How does a binder grip a greasy patch that is ringed with charges? This site on an archease domain-containing protein from Thermosipho posed that problem. Its helical part offered alanines and a leucine between acidic side chains, while nearby strands added two aromatic rings, a glutamine and a lysine. Covering such a surface means burying carbon without leaving charged groups short of water or a partner.

The target sequence: MYREIDHTADIAFEIVNDTFLGLLEDILKIIHDTYKVENINCNIAKVQEYDIKENEDGVFDIVNDWIAAIELGYFPVKIEKDKKYKTTFCSYSKIEGETFKALTYHNLKIEKKANKLSIKVVFDI

The starting binder, a 115-residue nanobody: QLQLVESGGGLVQAGGSMRLSCAASRNISKYAFGWHRQAPGKQRELVAKIKARFDVYADSVKGRFTISRDNTKNTVYLQMNSLKVEDTAVYYCAASLADSDEEYWGQGTQVTVSS

This is the structural model for those sequences.
């Protein structure tokens, strides 16, 4: 005999911006405000390019790449768009406190209202 | 319990290429994977790591080795090009989860690079 025990904790944010890049920049700011990162060293850096559509799948893919990179010792410092979306990562020595395990796909939706984009993002912690 | 089995090792001449495989016993999408190596009389060292599509490399192999994964086959690969005698080692596949202290290791596969 066994029972399911739900220990999942979530944190959610609502984001409004003029552009898709702006949504990603605001999500990156949430990560910057949440993670307590020490000794960021941009002399040891990596750039990832993304070939994504500007939709929920694109947000999911990029943001979960950021979370994966942090686990591997690289902190995302900048998101930009030239021809493609690019994230610049810098190495770091230490992270303290709460971190995100993943951005969830459930109920992830971009809405367009009055020339604004909005998205609700839910992170597993 | 996650089980890892390495394959693809053997003897190769310097300048040659070889691909190692790490087959996992279950879905690998949540795991971070690494290839490590240990030469005789030396400490085990990280060679490459991957999670999702983000990958990192030791300086000694950057530009020569490529880590990749195929989630549909539950397999992680290490493509090794421009091999050097110094790459001779037992190569181990390792996996971990972000929210766990547990690491999972394979038994290792020998790679020998002859001059």
């Amino acid at each position: 005999m066994y029972r399911e025990i739900d220990h999942t904790a979530d944190i959610a944010f609502e984001i409004v911006n003029d552009t898709f890049l702006g949504l990603l920049e605001d999500i990156l700011k949430i990560i910057h405000d949440t993670y307590k990162v020490e000794n960021i060293n941009c002399n040891i850096a990596k750039v990832q390019e993304y070939d994504i559509k500007e939709n929920e799948d694109g947000v999911f893919d990029i943001v979960n790449d950021w979370i994966a990179a942090i686990e591997l010792g690289y902190f995302p410092v900048k998101i930009e768009k030239d021809k493609k979306y690019k994230t610049t990562f810098c190495s770091y020595s230490k992270i303290e406190g709460e971190t995100f395990k993943a951005l969830t796909y459930h109920n992830l939706k971009i809405e367009k209202k009055a020339n604004k984009l909005s998205i609700k993002v839910v992170f597993d912690i | 319990q996650l089980q890892l089995v390495e394959s693809g090792g053997g003897l190769v001449q310097a300048g040659g290429s070889m691909r190692l495989s790490c087959a996992a016993s279950r879905n690998i999408s949540k795991y971070a994977f690494g290839w490590h190596r240990q030469a005789p009389g030396k400490q085990r060292e990280l060679v490459a790591k991957i999670k999702a599509r983000f990958d990192v490399y030791a300086d000694s192999v950057k530009g020569r080795f490529t880590i990749s994964r195929d989630n549909t086959k539950n397999t992680v690969y290490l493509q090794m090009n421009s091999l050097k005698v110094e790459d001779t080692a037992v190569y181990y596949c390792a996996a971990s989860l972000a929210d766990s202290d547990e690491e999972y290791w394979g038994q290792g596969t020998q790679v020998t690079v002859s001059s």

Residues are numbered sequentially along each chain, without an antibody numbering scheme. Every structure and every effect described here came from computer prediction, and none was measured.

In the starting model, the nanobody's CDR2 loop made most of the contacts, through K49, K51, F54, D55 and V56, while D99 in CDR3 paired with target K101. Each variant was built on the best design so far, called the template, and compared with it.

## Variant 1: K51I

The CDR2 mutation K51I was predicted to be severely damaging. The lysine had rested against target A68, E71 and L72 and formed a salt bridge with E71. With isoleucine, the nanobody could not be placed reliably. Isoleucine is nonpolar like the lysine stem, but it lacks the reach and the charge, so it probably left the glutamate without a partner.

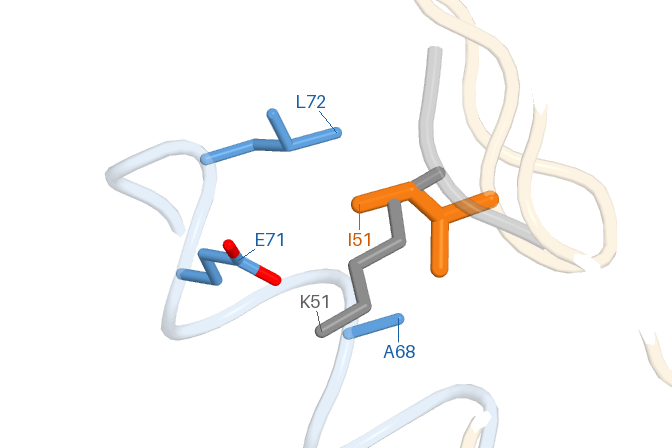
K51I beside target A68, E71 and L72, with the old side chain in gray, the new one in orange and target residues in blue. Throughout, dashed lines are the polar contacts of just the one model drawn; the text follows the consensus of the predictions, so the two can differ.

## Variant 2: F33M, K51R and A98V

Combining F33M, K51R and A98V sent computed binding sharply down. In the template, F33 in CDR1 had no consistent target contact, A98 in CDR3 only grazed target E71, and K51 held the salt bridge. The variant had no dependable binding geometry. That made the bulkier arginine a natural suspect, although this variant alone could not separate the three mutations.

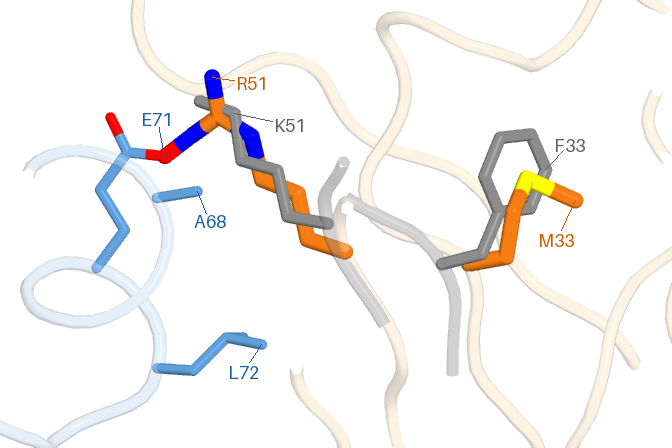
K51R and F33M, with target A68, E71 and L72.

## Variant 3: A32I

A32I, in CDR1, was predicted to strengthen binding. Alanine had only just reached target E71 and L72, whereas isoleucine settled against L72, plausibly covering more of that nonpolar side chain. Nearby, binder A98 gained packing against target E71, while binder K51 lost its own but kept the salt bridge. This variant became the template.

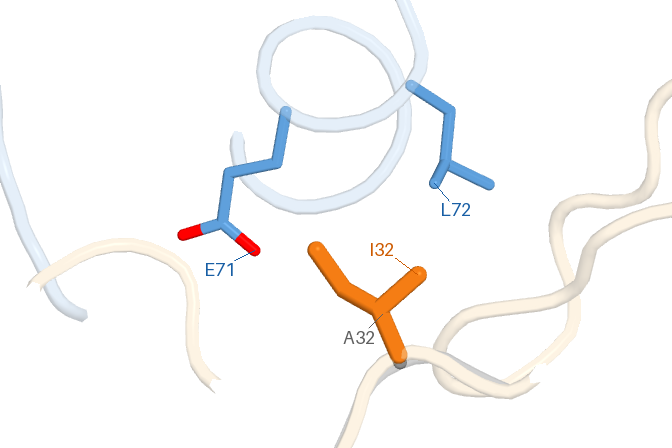
A32I next to target E71 and L72.

## Variant 4: I32R, K49R and D99F

Together, I32R, K49R and D99F were predicted to weaken binding greatly. Binder I32 and K49 had both leaned on target L72, and binder D99 had formed a salt bridge with target K101. No trustworthy complex emerged afterward. Crowding a leucine with two arginines could have been costly, as could losing the ion pair.

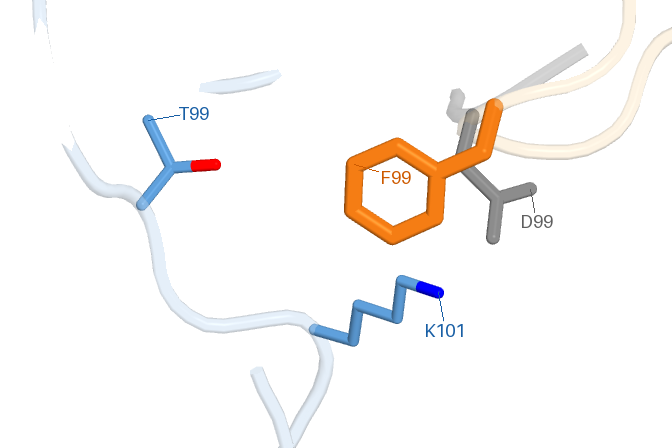
D99F near target T99 and K101, with the variant laid onto the template's pose.

## Variant 5: K51Q

Computed binding fell steeply with K51Q. The lysine's contacts with target A68, E71 and L72 gave way to an uncertain placement. Glutamine can form hydrogen bonds but is shorter and neutral, which suggested that polarity alone was not enough opposite E71.

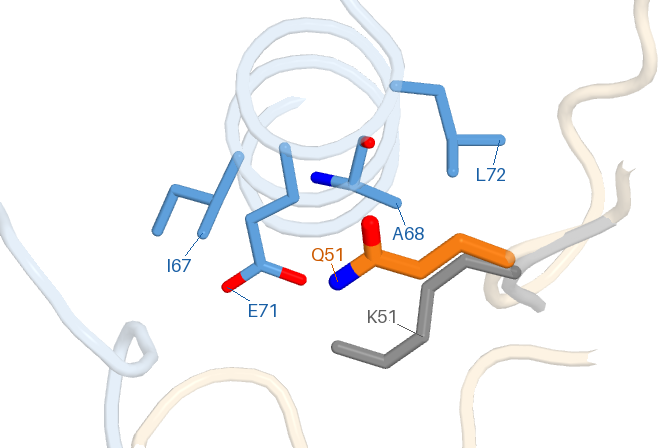
K51Q overlaid on the template's pose, with target I67, A68, E71 and L72.

## Variant 6: I50Y, F54I and V56L

The CDR2 mutations I50Y, F54I and V56L were jointly predicted to be highly damaging. Binder F54 had nestled among target K46, Q48, A69, L72, Y74 and F89. Binder V56 had lain against target L72 and Y74, and binder I50 had skimmed that same leucine. The reshaped loop found no convincing fit despite staying largely hydrophobic, hinting that shape mattered here.

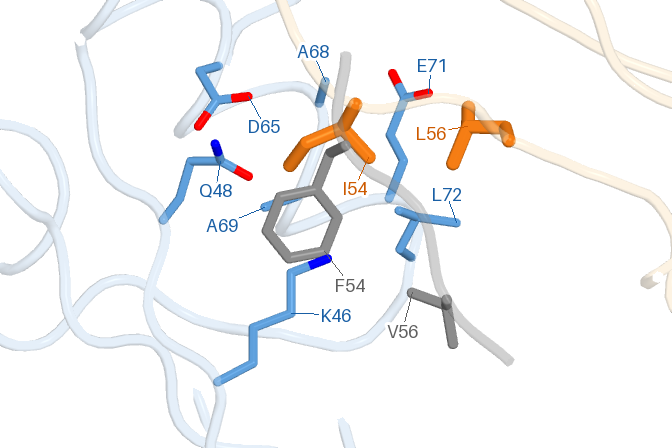
F54I and V56L, with target residues including K46, Q48, A69 and L72.

## Variant 7: K51R

On its own, K51R was predicted to weaken binding drastically. Lysine had run along target A68 and L72 to meet E71, but arginine left the complex poorly defined. Since the positive charge remained, the likely problem was fitting a broad, flat guanidinium group where a compact amine had been. This could also have accounted for variant 2.

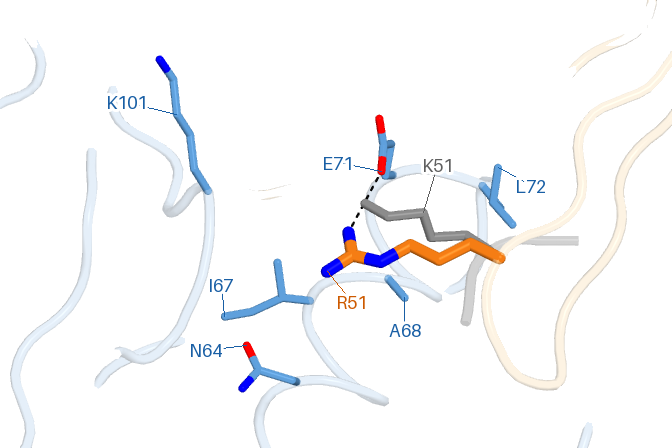
K51R among target N64, I67, A68, E71, L72 and K101.

## Variant 8: V56F

With V56F, computed binding went far down. Valine had sat against target L72 and Y74, and phenylalanine yielded no reliable arrangement. An aromatic ring beside a tyrosine can look attractive, but there may have been room only for something small.

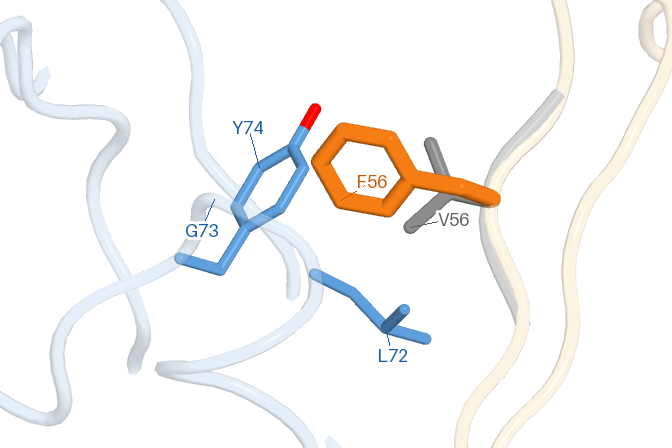
V56F superimposed on the template's pose, near target L72, G73 and Y74.

## Variant 9: F54K

F54K was predicted to be very damaging. The phenyl ring had occupied a pocket lined by target A69, L72, Y74 and F89 and edged by K46 and Q48. With lysine, the nanobody's position became uncertain. A flexible cation was probably a poor match for a mostly nonpolar hollow with another lysine at its rim.

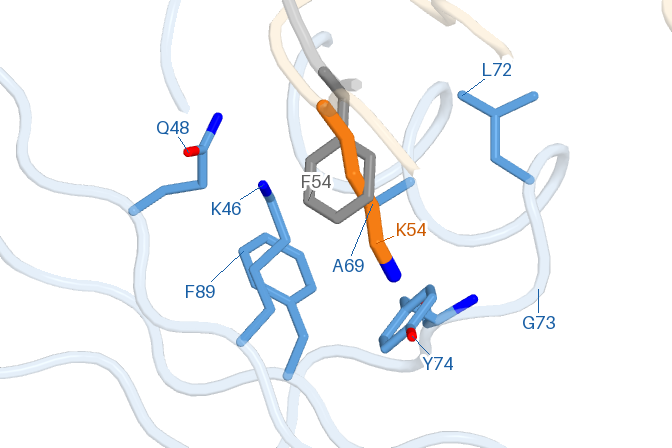
F54K laid onto the template's pose, with target residues including K46, L72, Y74 and F89.

## Variant 10: F33M

Computed binding went up with F33M. Neither side chain made a lasting contact with the target, so the contacts did not explain the gain. Methionine may have acted indirectly, through the nanobody's own packing next to I32. The mutation joined A32I in the template.

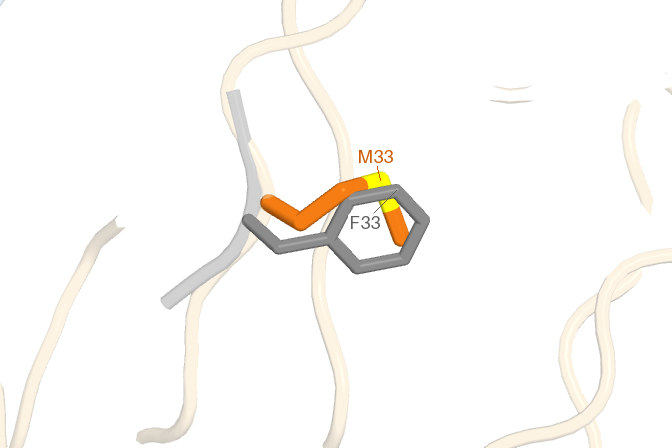
F33M, with no target residue close enough to be drawn.

## Variant 11: R53K, S96N and A98P

R53K, S96N and A98P were predicted to be tolerated as a set, with binding about unchanged. Binder R53 had rested on target D65, while K53 made backbone hydrogen bonds to target Q48 and D65. In CDR3, position 96 still had no regular contact, and P98 met target E71 as alanine had. Binder F54 gained a backbone hydrogen bond to target D65, but binder K51 lost touch with target L72. Gains and losses may have cancelled, and the template was kept.

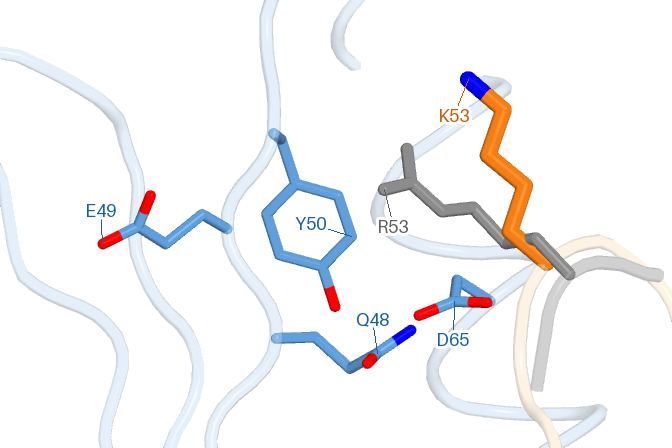
R53K beside target Q48, E49, Y50 and D65.

## Variant 12: F54N

F54N brought a large drop in computed binding. The ring's contacts with target L72, Y74, F89 and their neighbors were replaced by no credible fit. Small, polar asparagine would be expected to underfill the pocket and to give up water for little in return.

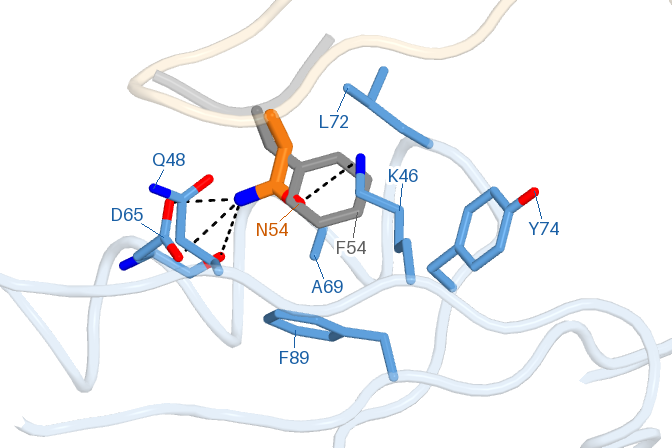
F54N with target residues including A69, L72, Y74 and F89.

## Variant 13: A52G, R53K and A98V

The combination of A52G, R53K and A98V was predicted to be advantageous. In CDR2, glycine gave up alanine's faint contact with target A68, and K53 only brushed target Q48 and D65, where arginine had pressed against D65. In CDR3, V98 kept the contact with target E71.

A more flexible CDR2 or a fuller side chain at position 98 might have helped, but the contacts offered no clear explanation and no mutation was isolated. All three entered the template.

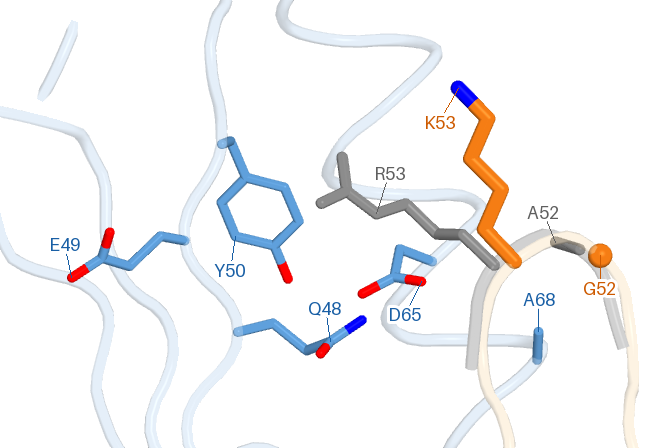
R53K and A52G near target Q48, E49, Y50, D65 and A68.

## Variant 14: K51R, K53S and V56I

K51R, K53S and V56I together were predicted to weaken binding severely. The nanobody shifted, and its R51 paired with target D65 instead of E71. Binder S53 hydrogen-bonded to target K46 and Q48, while binder I56 kept target L72 but lost Y74.

Elsewhere, binder K49 took over the salt bridge to target E71, and binder V98 moved from that glutamate to target N64. Binder I32 left target L72, and binder D55 lost its backbone hydrogen bond to target K46. The new polar contacts apparently could not repay the disrupted packing.

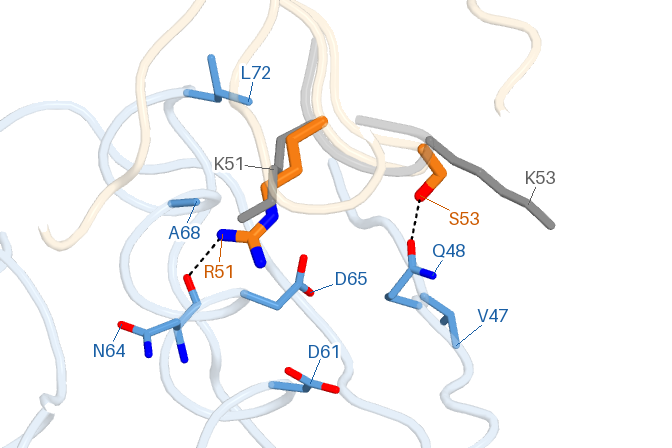
K51R and K53S, with the old binder laid onto the new pose near target Q48, D65, A68 and L72.

## Variant 15: V98R

V98R was predicted to be tolerated, with no clear gain. Like valine, arginine lay against target E71, and it added a salt bridge there, plus hydrogen bonds to target T99 and the backbone of target F100. Such bonds compete with water and restrict a mobile side chain, which may have offset their value. The template retained valine.

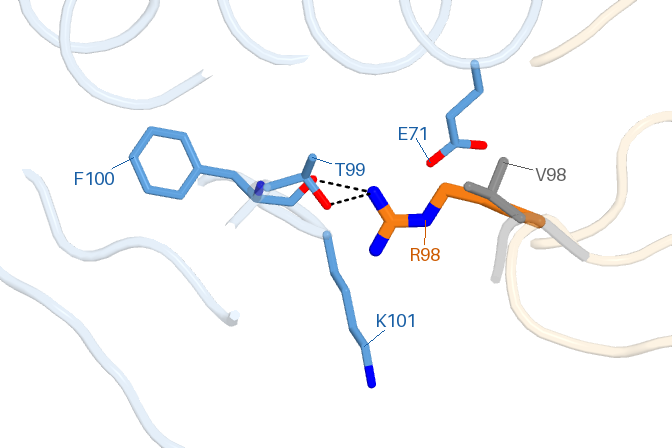
V98R with target E71, T99, F100 and K101.

## Variant 16: F54P

Computed binding plunged with F54P. Where phenylalanine had filled the pocket by target Y74 and F89, proline produced no well-defined complex. Its small ring could hardly reach as far, and its constrained backbone may also have distorted CDR2.

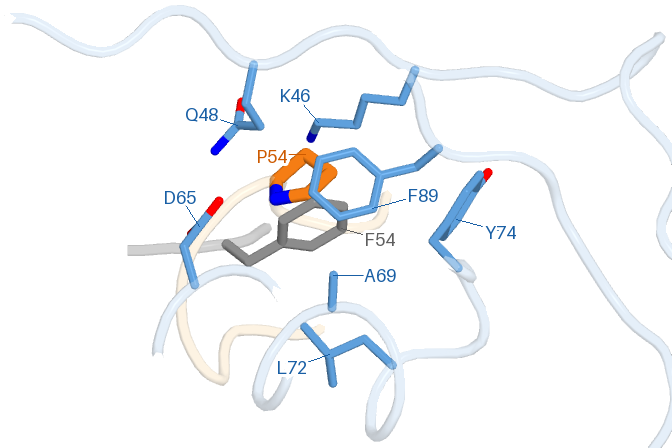
F54P overlaid on the template's pose, with target residues including A69, L72, Y74 and F89.

## Variant 17: F54L

F54L was predicted to be strongly damaging. Leucine preserved the hydrophobic character of the ring that had touched target A69, L72, Y74 and F89, yet the binding mode became unclear. Alongside the other replacements, this suggested that the pocket favored the size and flat face of phenylalanine.

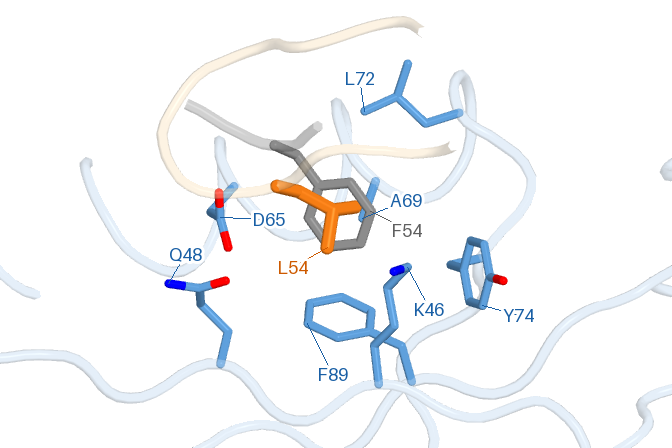
F54L among target K46, Q48, D65, A69, L72, Y74 and F89.

## Variant 18: D55Y

The CDR2 mutation D55Y was predicted to weaken binding, though less than the replacements of F54. Aspartate had held target K46 through both a backbone hydrogen bond and a salt bridge. Tyrosine kept only the backbone bond, so the missing charge pair was the likely cost.

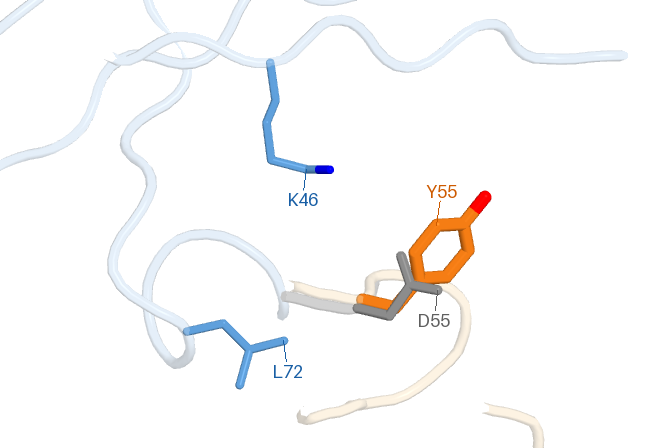
D55Y beside target K46 and L72.

## Variant 19: K51R

Tried alone on the updated template, K51R drove computed binding far down. Arginine still touched target A68, but it lost L72 and formed its salt bridge with target D65 instead of E71. As in variant 14, pairing with a different carboxylate seemed no substitute for the lysine's arrangement.

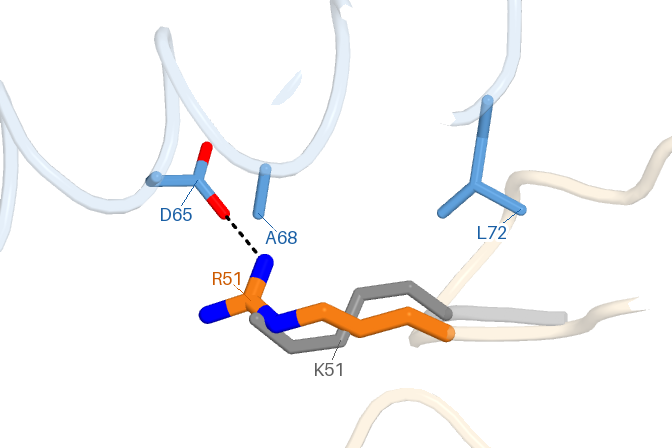
K51R near target D65, A68 and L72, with the old binder laid onto the new pose.

## The design and the site

The best design was variant 13, carrying A32I, F33M, A52G, R53K and A98V. It was predicted to bind far better than the starting nanobody, and its interface was modelled with confidence.

Its sequence: QLQLVESGGGLVQAGGSMRLSCAASRNISKYIMGWHRQAPGKQRELVAKIKGKFDVYADSVKGRFTISRDNTKNTVYLQMNSLKVEDTAVYYCAASLVDSDEEYWGQGTQVTVSS

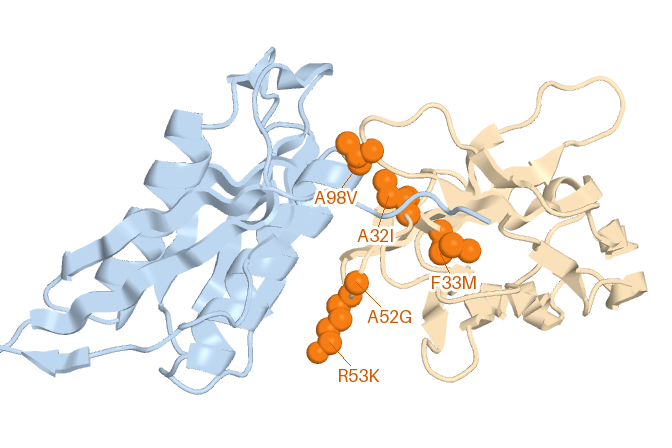
The whole final complex, with the target in pale blue, the binder in pale orange and side chains that differ from the start as orange spheres.

The predictions favored an interface carried by CDR2. Binder position 54 called for phenylalanine in the pocket by target Y74 and F89, position 51 for a lysine reaching target E71, and position 55 for an aspartate opposite target K46. Around target L72, the favored design placed I32, K49 and a compact V56. Binder position 98 was more permissive, accepting valine or arginine about equally, and methionine was preferred at position 33 without a steady contact of its own.

The predictions argued against trading binder F54 for an aliphatic, polar or charged residue, putting a bulky ring at position 56, or removing the charge at position 55. They also disfavored every tested replacement of K51, including arginine, suggesting that this site wanted a matching shape as well as a matching charge.